Mutational analysis of a minibinder against a Bro-N domain-containing protein

Target, a Bro-N domain-containing protein: MKNEIVSFTPFVFGDTQIRTINYKNDPWFVAVDVCRALNISNVTDALYKLDDDEKETIGLTESQAGCGAQSLNIISESGMYTLVLRCRDAIKKGSVPHKFRRWVTNEVLPSIRKKGTYSAKDSASLSDDDLQFLCWMWKFNHSMANAMTAIHPLLHVAEHRLEGKFYEAPREAKRNAEICRVILEKATNHIHINRNQLDNWRILHGIRNPQNIIYQ

Starting minibinder: SERERKAKFLIRFLRFALDFAERIVSDDGDKKSGGGIDERDIDLLALLVLYIARAFMDDVDEDISRPFVEEVIKFLEKYKDNERAKELLKLLKR

The two are predicted to dock like this:
């Protein structure tokens, strides 16, 4: 029984819709959809023959499943290949199982991998979009700290109630930001900066060059 | 479009920054000293907004700077009766 909110990504093969999901950071397929595409009538028998780590049962809310609460069987990528390989015509060119296997490998998996990277090596990693957001949070922290430092003398002269906060907070924020910068530099080492002026990865110039005067 | 998507990311971040500045100035934990947000607090917020806007404009291409200016204007309209915010609004609307 599952405890996750489920979001499906549909792919179409001929007249059959194959629902896919990111599960445990890997692409998984709705078992009944795969069986329908392969003309496998006995879904239960097909699933029985898969290894326990190639199949899972997830529970759905009424809004996700239509009428009433339901469960769905999902299979891993290896489970999907196992089902295809057990089809007698799987390697015969032109057969439905052969066409289905080629469609999954050439269209579905690449599409899923382009949208979000969930490989075994990257299963614990933040996405590139997540990393980009964190780099801009680092930049914001510096901008805010610099603004507070610049304003502090006016608050000091005016004896403003926030004078102490504008003195102390930016100093602490900059120390914490340096810790984050080192972590982010390491995590983003694989990112190439595009010379296009609209590339949000240009933030890495600051992450990778902490001595740059532009951050003063 | 990809250009629009990239601009949308930065505008989202600008909204976060402006809201954060508002929370800093509004520090509800110090109500006894100032009794909530007053004119001096709004003056300070307007200064923070100016610094944040300048910092983001340095990182934004000229082609997409207009949506950023509009976002700052929308934020400051909440404080349009404050003299410093009025001055900044006038400058931004030119």
């Amino acid at each position: 029984m599952k405890n996750e909110i489920v979001s499906f990504t549909p792919f179409v093969f001929g007249d059959t819709q194959i629902r896919t999901i990111n599960y445990k950071n890997d692409p998984w397929f709705v078992a009944v959809d795969v069986c329908r595409a392969l003309n496998i009538s006995n879904v239960t028998d097909a699933l029985y023959k898969l290894d326990d780590d190639e199949k899972e049962t997830i529970g759905l809310t009424e809004s996700q499943a239509g009428c009433g609460a339901q469960s769905l069987n999902i299979i891993s990528e290896s489970g999907m290949y196992t089902l295809v390989l057990r089809c007698r015509d799987a390697i015969k060119k032109g057969s439905v199982p052969h066409k289905f296997r080629r469609w999954v490998t050439n269209e579905v998996l690449p599409s899923i991998r382009k949208k979000g990277t969930y490989s075994a090596k990257d299963s614990a990693s933040l996405s590139d979009d997540d990393l980009q957001f964190l780099c801009w949070m680092w930049k914001f922290n510096h901008s805010m700290a610099n603004a507070m430092t610049a304003i502090h003398p006016l608050l000091h002269v005016a004896e403003h109630r926030l004078e102490g906060k504008f003195y102390e907070a930016p100093r602490e924020a900059k120390r914490n930001a340096e810790i984050c910068r080192v972590i982010l530099e390491k995590a983003t080492n694989h990112i190439h900066i595009n010379r296009n002026q609209l590339d949000n990865w240009r933030i890495l110039h600051g992450i990778r060059n902490p001595q740059n005067i532009i951050y003063q | 479009s990809e250009r629009e998507r990239k601009a949308k990311f930065l505008i989202r971040f600008l909204r976060f920054a402006l809201d954060f500045a508002e929370r800093i100035v509004s520090d509800d934990g110090d109500k006894k000293s100032g009794g909530g947000i007053d004119e001096r607090d709004i003056d300070l917020l307007a200064l923070l907004v100016l610094y944040i806007a300048r910092a983001f404009m340095d990182d934004v291409d000229e082609d997409i700077s207009r949506p950023f200016v509009e976002e700052v204007i929308k934020f400051l309209e909440k404080y349009k009766d404050n003299e410093r915010a009025k001055e900044l609004l006038k400058l931004l609307k030119r």

The structures and binding outcomes described here were computed, and none was measured.

Trial 1. Binder Leu14 was mutated to Asn and Leu48 to Trp, and the modelled interface deteriorated. Leu14, in the first helix, had made no consistent contact with the target, while Leu48, in the second, had rested against target Met144 and Ile151. The variant could not be placed reliably. A bulky indole may have crowded this hydrophobic patch, or Asn may have weakened its helix. The starting design remained the current lead.

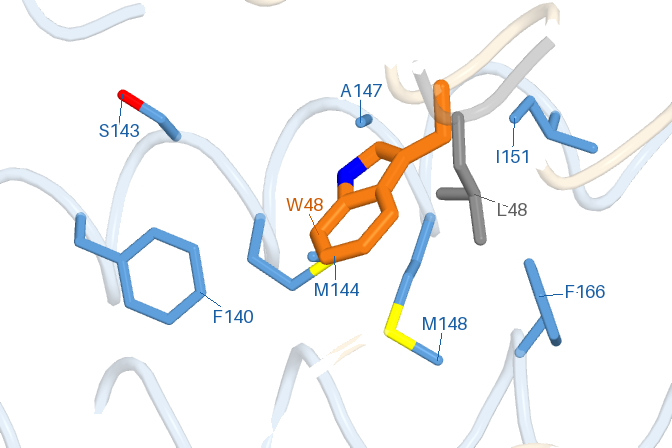
Leu48 to Trp, superimposed on the earlier pose near target Met144, Ile151 and Phe166, with the old side chain gray, the new one orange and target residues blue. Only one of the repeated predictions is pictured each time, with dashes for its possible hydrogen bonds; the text counts only contacts that most of the models share.

Trial 2. Leu48 was mutated to Lys alone, and the calculation disfavored the change. No dependable binding mode emerged. The leucine's partners, target Met144 and Ile151, offered nothing to offset a positive charge, so the cost of burying Lys was a likely cause. Leu48 was retained.

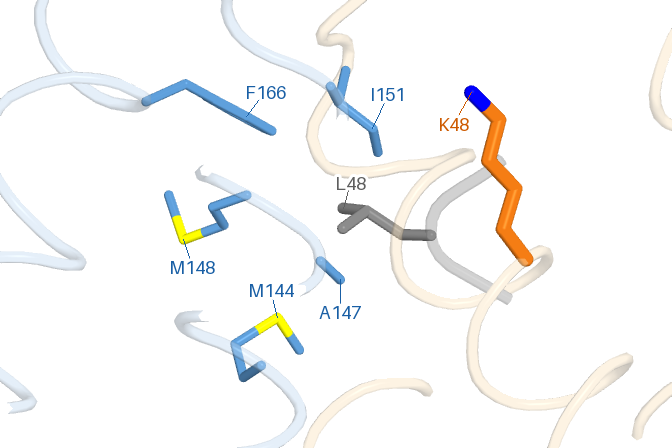
Leu48 to Lys, overlaid on the earlier pose beside target Met144, Met148 and Ile151.

Trial 3. Ala17 was mutated to Tyr and Gly29 to Ser, and predicted affinity increased. From the first helix, Ala17 had reached only target Phe140. Tyrosine extended to Asn141 and Met144 as well, and hydrogen bonded to the Asn141 backbone. Binder Phe16 and Phe20 lost contact with target Phe140, while binder Lys6 gained contact with target Arg202. Loop position 29 had no stable contact before or after, so Tyr17 was the likelier source of the gain, although it was not tested alone. Both mutations entered the current lead.

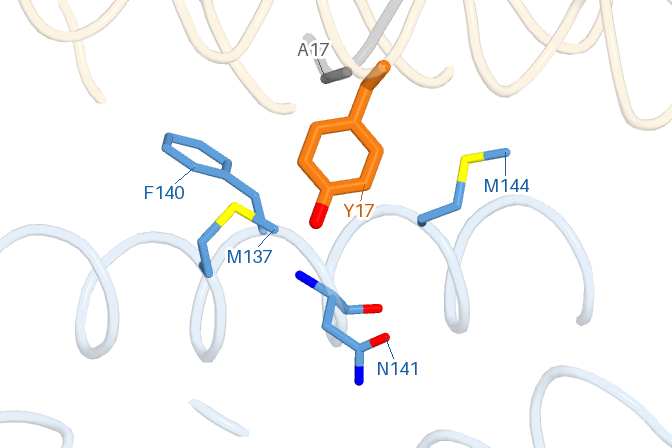
Ala17 to Tyr, with target Met137, Phe140, Asn141 and Met144.

Trial 4. Tyr17 to Phe was combined with Leu48 to Phe, and the variant was inferior by the score. Phe17 kept the tyrosine's neighbors and added target Met137, but without a hydroxyl it lost the hydrogen bond to Asn141. Phe48 added target Ala147 and Met148 to the leucine's contacts. The binder shifted, however, and its Lys6 lost both a hydrogen bond to the target Leu198 backbone and contact with Arg202. Broader nonpolar contact apparently did not compensate, and neither mutation was kept.

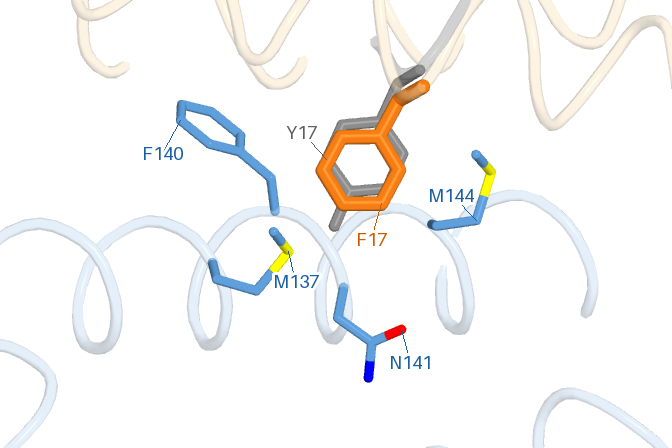
Tyr17 to Phe, shown among target Met137, Phe140, Asn141 and Met144.

Trial 5. Phe13 was mutated to Trp and Asp41 to Gln, and predicted affinity decreased sharply. Phe13, in the first helix, had nestled among target Phe133, Trp136, Met137 and Phe140, and Asp41, in the second, had formed a salt bridge with target Arg161. The variant's position on the target was uncertain. Crowding by the larger ring and loss of the charge pair were both plausible causes. The current lead was unchanged.

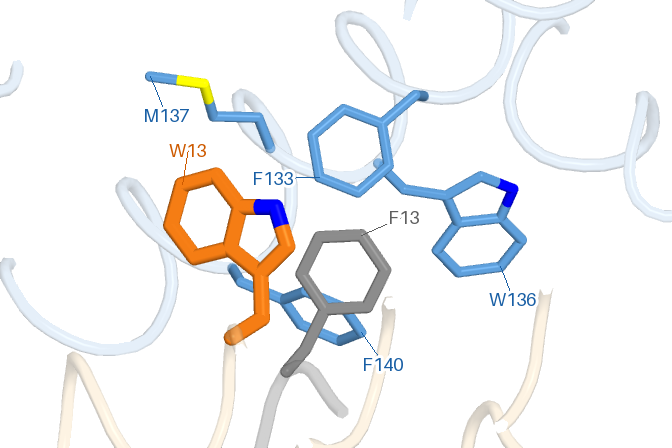
Phe13 to Trp, with target Phe133, Trp136, Met137 and Phe140.

Trial 6. Lys6 was mutated to His, and the modelled interface improved. Near the start of the first helix, the lysine had hydrogen bonded to the target Leu198 backbone but had also held its positive charge close to target Arg202. Histidine lay against target Asn200 and Arg202 and hydrogen bonded to both. Being largely uncharged at neutral pH, it probably relieved the repulsion while still supplying polar contacts. This variant became the current lead.

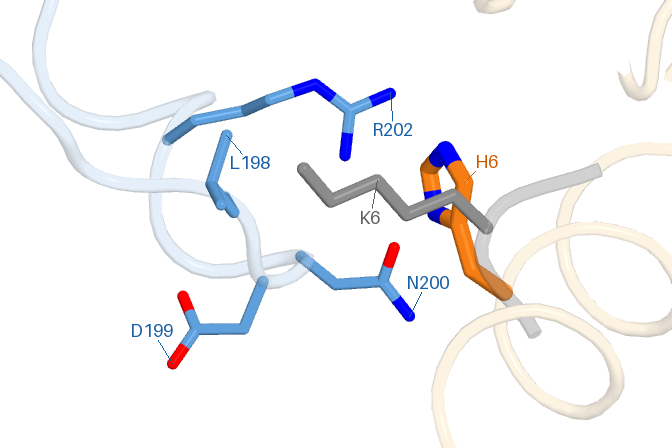
Lys6 to His, with target Leu198, Asp199, Asn200 and Arg202.

Trial 7. The mutations were Glu2 to Asp, Tyr17 to His, Arg40 to Lys and Phe56 to Gln, and the calculation strongly disfavored them. Asp2 stayed near the like charge of target Asp199. The shorter His17 still touched target Phe140 and Met144, but traded the hydrogen bonds to Asn141 for one to the Phe140 backbone. In the second helix, Lys40 lost the arginine's hydrogen bond to the target Ala158 backbone and its contact with His160, while Gln56 put a polar amide against target Phe140 in place of an aromatic ring. Several of these changes may have contributed, and all were discarded.

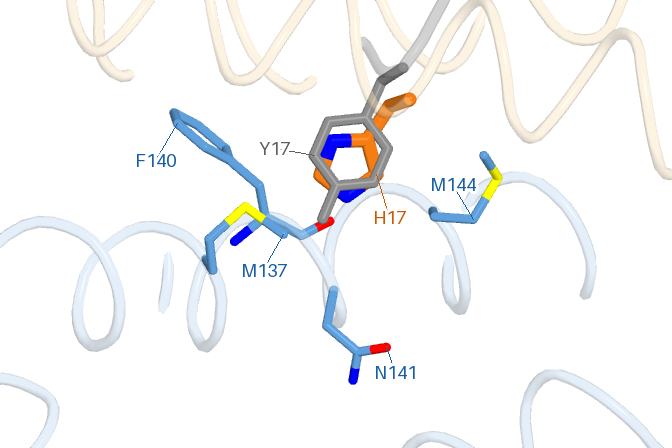
Tyr17 to His, beside target Met137, Phe140, Asn141 and Met144.

Trial 8. Glu2 to Tyr, Asp28 to Asn, Lys31 to Asp and Asp59 to Lys together gave a design far inferior by the score. Tyr2 met target Leu198. In the binder loop, Asn28 only grazed target Arg161, as Asp28 had, and Asp31 no longer held the lysine's like-charge contact with that arginine. Asp59, in the second helix, had touched target Trp136, formed a salt bridge with Lys139 and made a backbone hydrogen bond to Arg202. Lys59 lost all of these and brought a positive charge near Lys139, making it the most likely culprit. The current lead stood.

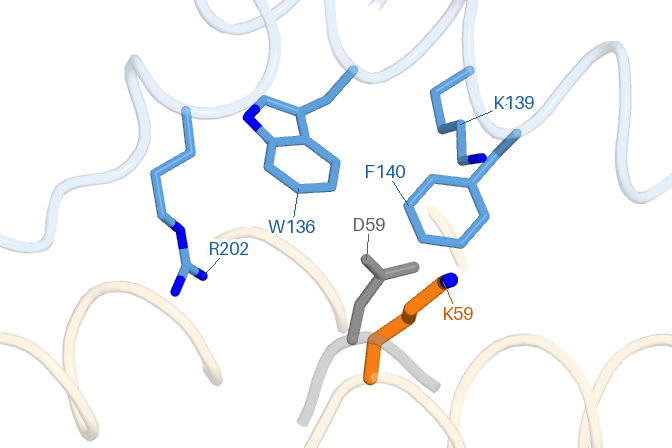
Asp59 to Lys, with target Trp136, Lys139, Phe140 and Arg202.

Trial 9. Tyr17 was mutated to His, Ala21 to Asp, Leu44 to Lys and Tyr51 to Phe, and the modelled interface deteriorated severely. Ala21 had just brushed target Met144. In the second helix, Leu44 had contacted target Leu155, Leu162 and Phe166, and Tyr51 had covered target Ala147, Ala150 and Ile151. The model could not settle on a placement. New charges beside nonpolar surfaces at positions 21 and 44 offered one explanation, and removal of Tyr17 another. Nothing was carried forward.

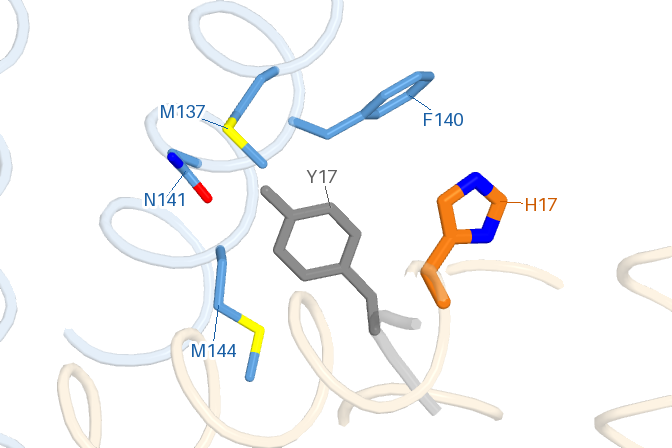
Tyr17 to His, superimposed on the earlier pose near target Phe140, Asn141 and Met144.

Trial 10. Leu48 was mutated to Ile, and predicted affinity decreased. Leucine had bridged target Met144, Ile151 and Phe166, whereas isoleucine reached only Phe166. Binder Phe20 also lost target Met144, Ile24 lost target Phe166, and Asp27 lost its backbone hydrogen bond to target Arg161. Because the isomers have the same size and similar hydrophobicity, the result suggested that shape mattered here, with branching nearer the backbone fitting less well. Leu48 stayed.

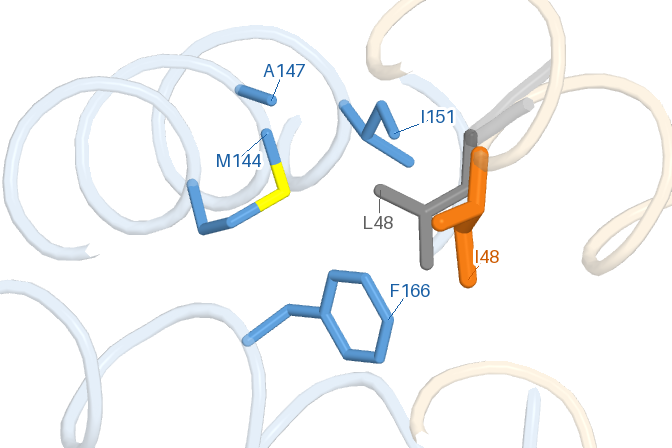
Leu48 to Ile, with target Met144, Ala147, Ile151 and Phe166.

Trial 11. Phe9 to Lys, Ile24 to Val, Leu47 to Asn and Tyr51 to Phe were introduced, and the combination was heavily disfavored by the calculation. In the first helix, Phe9 had contacted target Gln132, Phe133, Trp136 and Asn200, and Ile24 had met target Met148 and Phe166. In the second, Leu47 and Tyr51 had both leaned on target Ile151. No reliable complex was obtained. Each mutation made a side chain smaller or more polar, or removed a hydroxyl, so the blame could not be assigned. The current lead was kept.

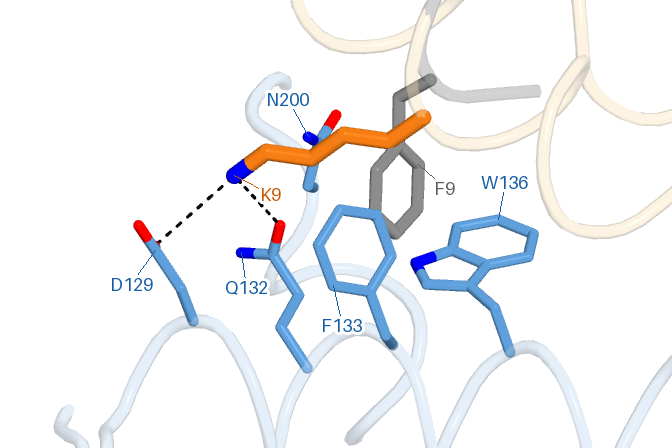
Phe9 to Lys, with target Gln132, Phe133, Trp136 and Asn200.

Trial 12. Asp30 was mutated to Phe, Leu44 to Lys, Leu47 to Phe and Asp59 to Gly, and predicted affinity fell steeply. Asp30, in the loop, had made only marginal contact with target Arg161 and Leu162, and Leu47 had sat against target Ile151. The variant's binding mode was unresolved. Lys44 again put a charge at a hydrophobic site, and Gly59, a poor helix former, could not pair with target Lys139. Either might have been costly, and the set was dropped.

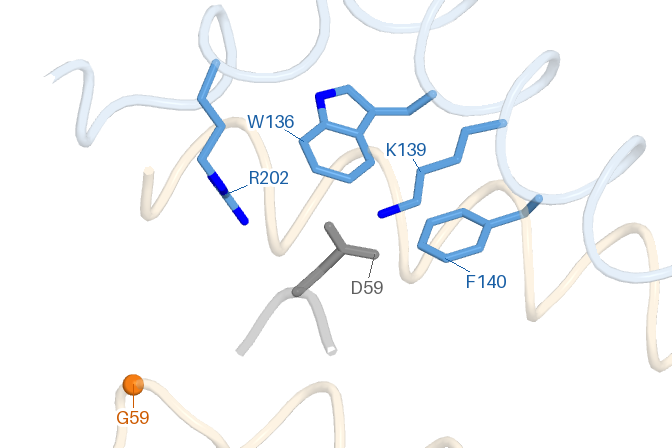
Asp59 to Gly, overlaid on the earlier pose near target Trp136, Lys139 and Arg202.

Trial 13. Glu2 was mutated to Asp alone, and the design scored about the same. Glutamate had been close to the like charge of target Asp199, whereas the shorter aspartate made no persistent contact. That repulsion apparently mattered little, and the loss in trial 7 probably came from the other mutations. The current lead kept Glu2.

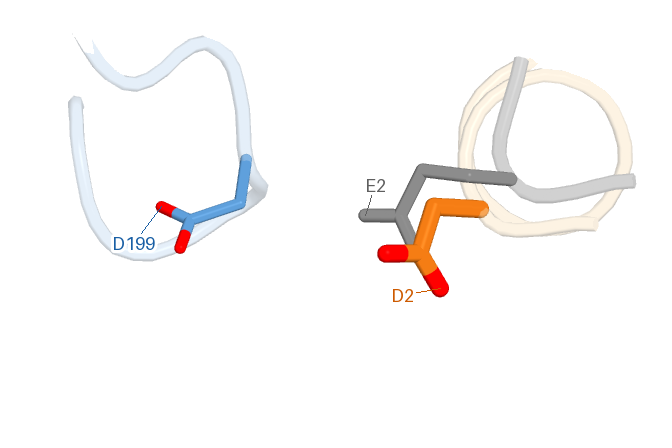
Glu2 to Asp, with target Asp199.

Trial 14. Leu48 to Trp was paired with Ile52 to Phe, and the modelled interface deteriorated greatly. Trp48 added target Met148 to the leucine's contacts. Phe52, a helical turn away, reached target Phe140 and Ser143 as well as the Met144 that isoleucine had touched. Farther off, binder Phe9 lost target Gln132 and Asn200, and binder Phe13 lost target Trp136. The extra bulk on the second helix may have pried the first helix away from its partners. Neither mutation was adopted.

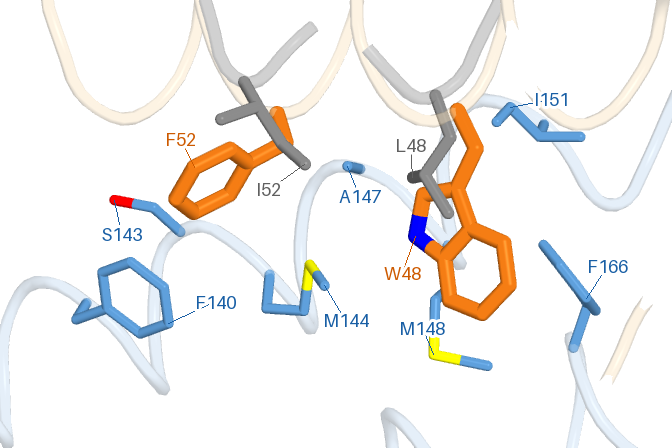
Leu48 to Trp and Ile52 to Phe, with target Phe140, Ser143, Met144, Met148, Ile151 and Phe166.

Trial 15. Phe13 was mutated to Ile and Asp28 to Ala, and the result was markedly inferior by the score. Ile13 retained target Phe133, Trp136 and Phe140 but lost Met137, and binder Leu10 lost target Phe140. Ala28 only skimmed target Arg161 and Leu162. The smaller residue at position 13 may have left its site underfilled in this setting, although the contacts did not fully explain so large a loss. The current lead did not change.

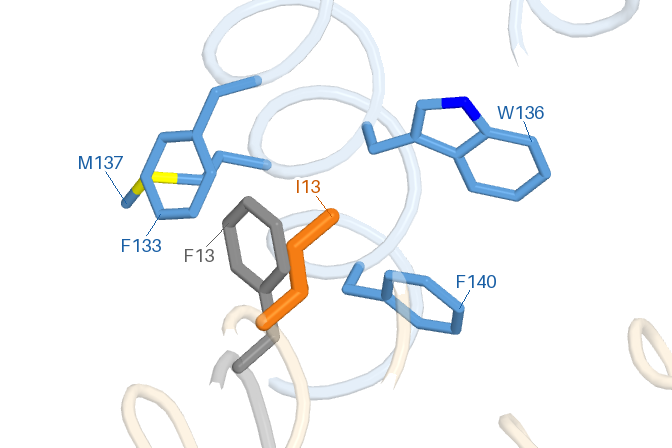
Phe13 to Ile, among target Phe133, Trp136, Met137 and Phe140.

Trial 16. Phe9 to Glu, Leu10 to Met, Phe13 to Ile and Leu44 to Val were combined, and the calculation favored the variant. Glu9 kept only target Phe133 from the phenylalanine's contacts, and Met10, like leucine, touched target Trp136 and Phe140. This time Ile13 held all of Phe13's partners, including target Met137. Val44 preserved the leucine's hydrophobic contacts and added target His160. Binder Arg5 gained contact with target Asp129, and binder Ile24 met target Lys165 and made a backbone hydrogen bond to it. The contrast with trial 15 suggested that the effect of Ile13 depended on the accompanying mutations, but no single one could be credited. All four were carried forward.

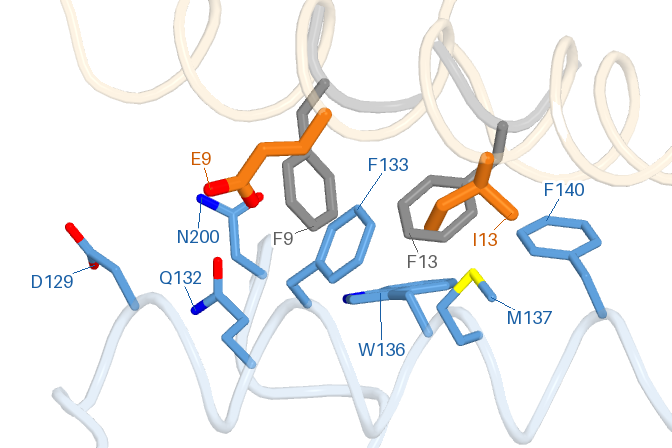
Phe13 to Ile and Phe9 to Glu, with target Asp129, Phe133, Trp136, Met137 and Phe140.

The design from trial 16 was the best overall. It combined the mutations of trials 3, 6 and 16, was far superior to the starting design by the score, and had a confidently predicted interface.

Final minibinder: SERERHAKEMIRILRFYLDFAERIVSDDSDKKSGGGIDERDIDVLALLVLYIARAFMDDVDEDISRPFVEEVIKFLEKYKDNERAKELLKLLKR

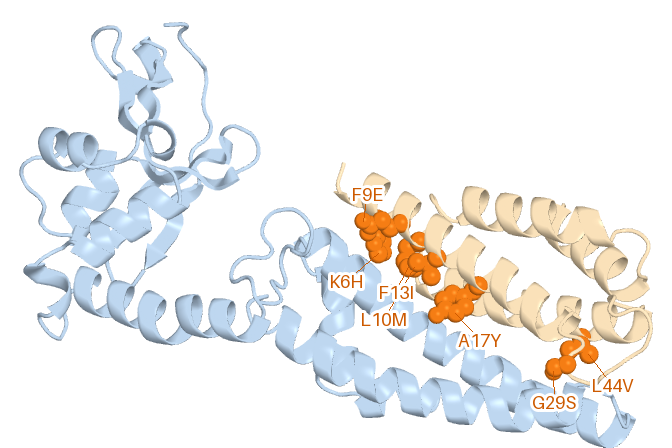
The whole final complex, with the target pale blue, the binder pale orange and the side chains that differed from the start as orange spheres.

The predictions favored a binder that covered the target's hydrophobic helical surface with side chains of the right shape. On the binder's first helix, Met10 and Ile13 met target Trp136 and Phe140, and Tyr17 combined a ring against target Phe140 and Met144 with a hydrogen bond to the Asn141 backbone. On the second helix, Leu48 was preferred over every replacement tried against target Met144, Ile151 and Phe166, flanked by nonpolar Val44, Leu47 and Ile52 and aromatic Tyr51 and Phe56. At the edges, the favored design had His rather than Lys at position 6, near target Asn200 and Arg202. It also paired binder Arg5 with target Asp129, Asp27 with Lys165, Asp41 with Arg161 and Asp59 with Lys139, while binder Arg40 hydrogen bonded to the target Ala158 backbone.

The clearest things to avoid, each tested alone, were Lys and Ile at binder position 48. On the weaker evidence of combined mutations, the predictions also disfavored large rings at 48 and 52, Trp at 13, Lys at 44, and the loss of Tyr17 or Asp59.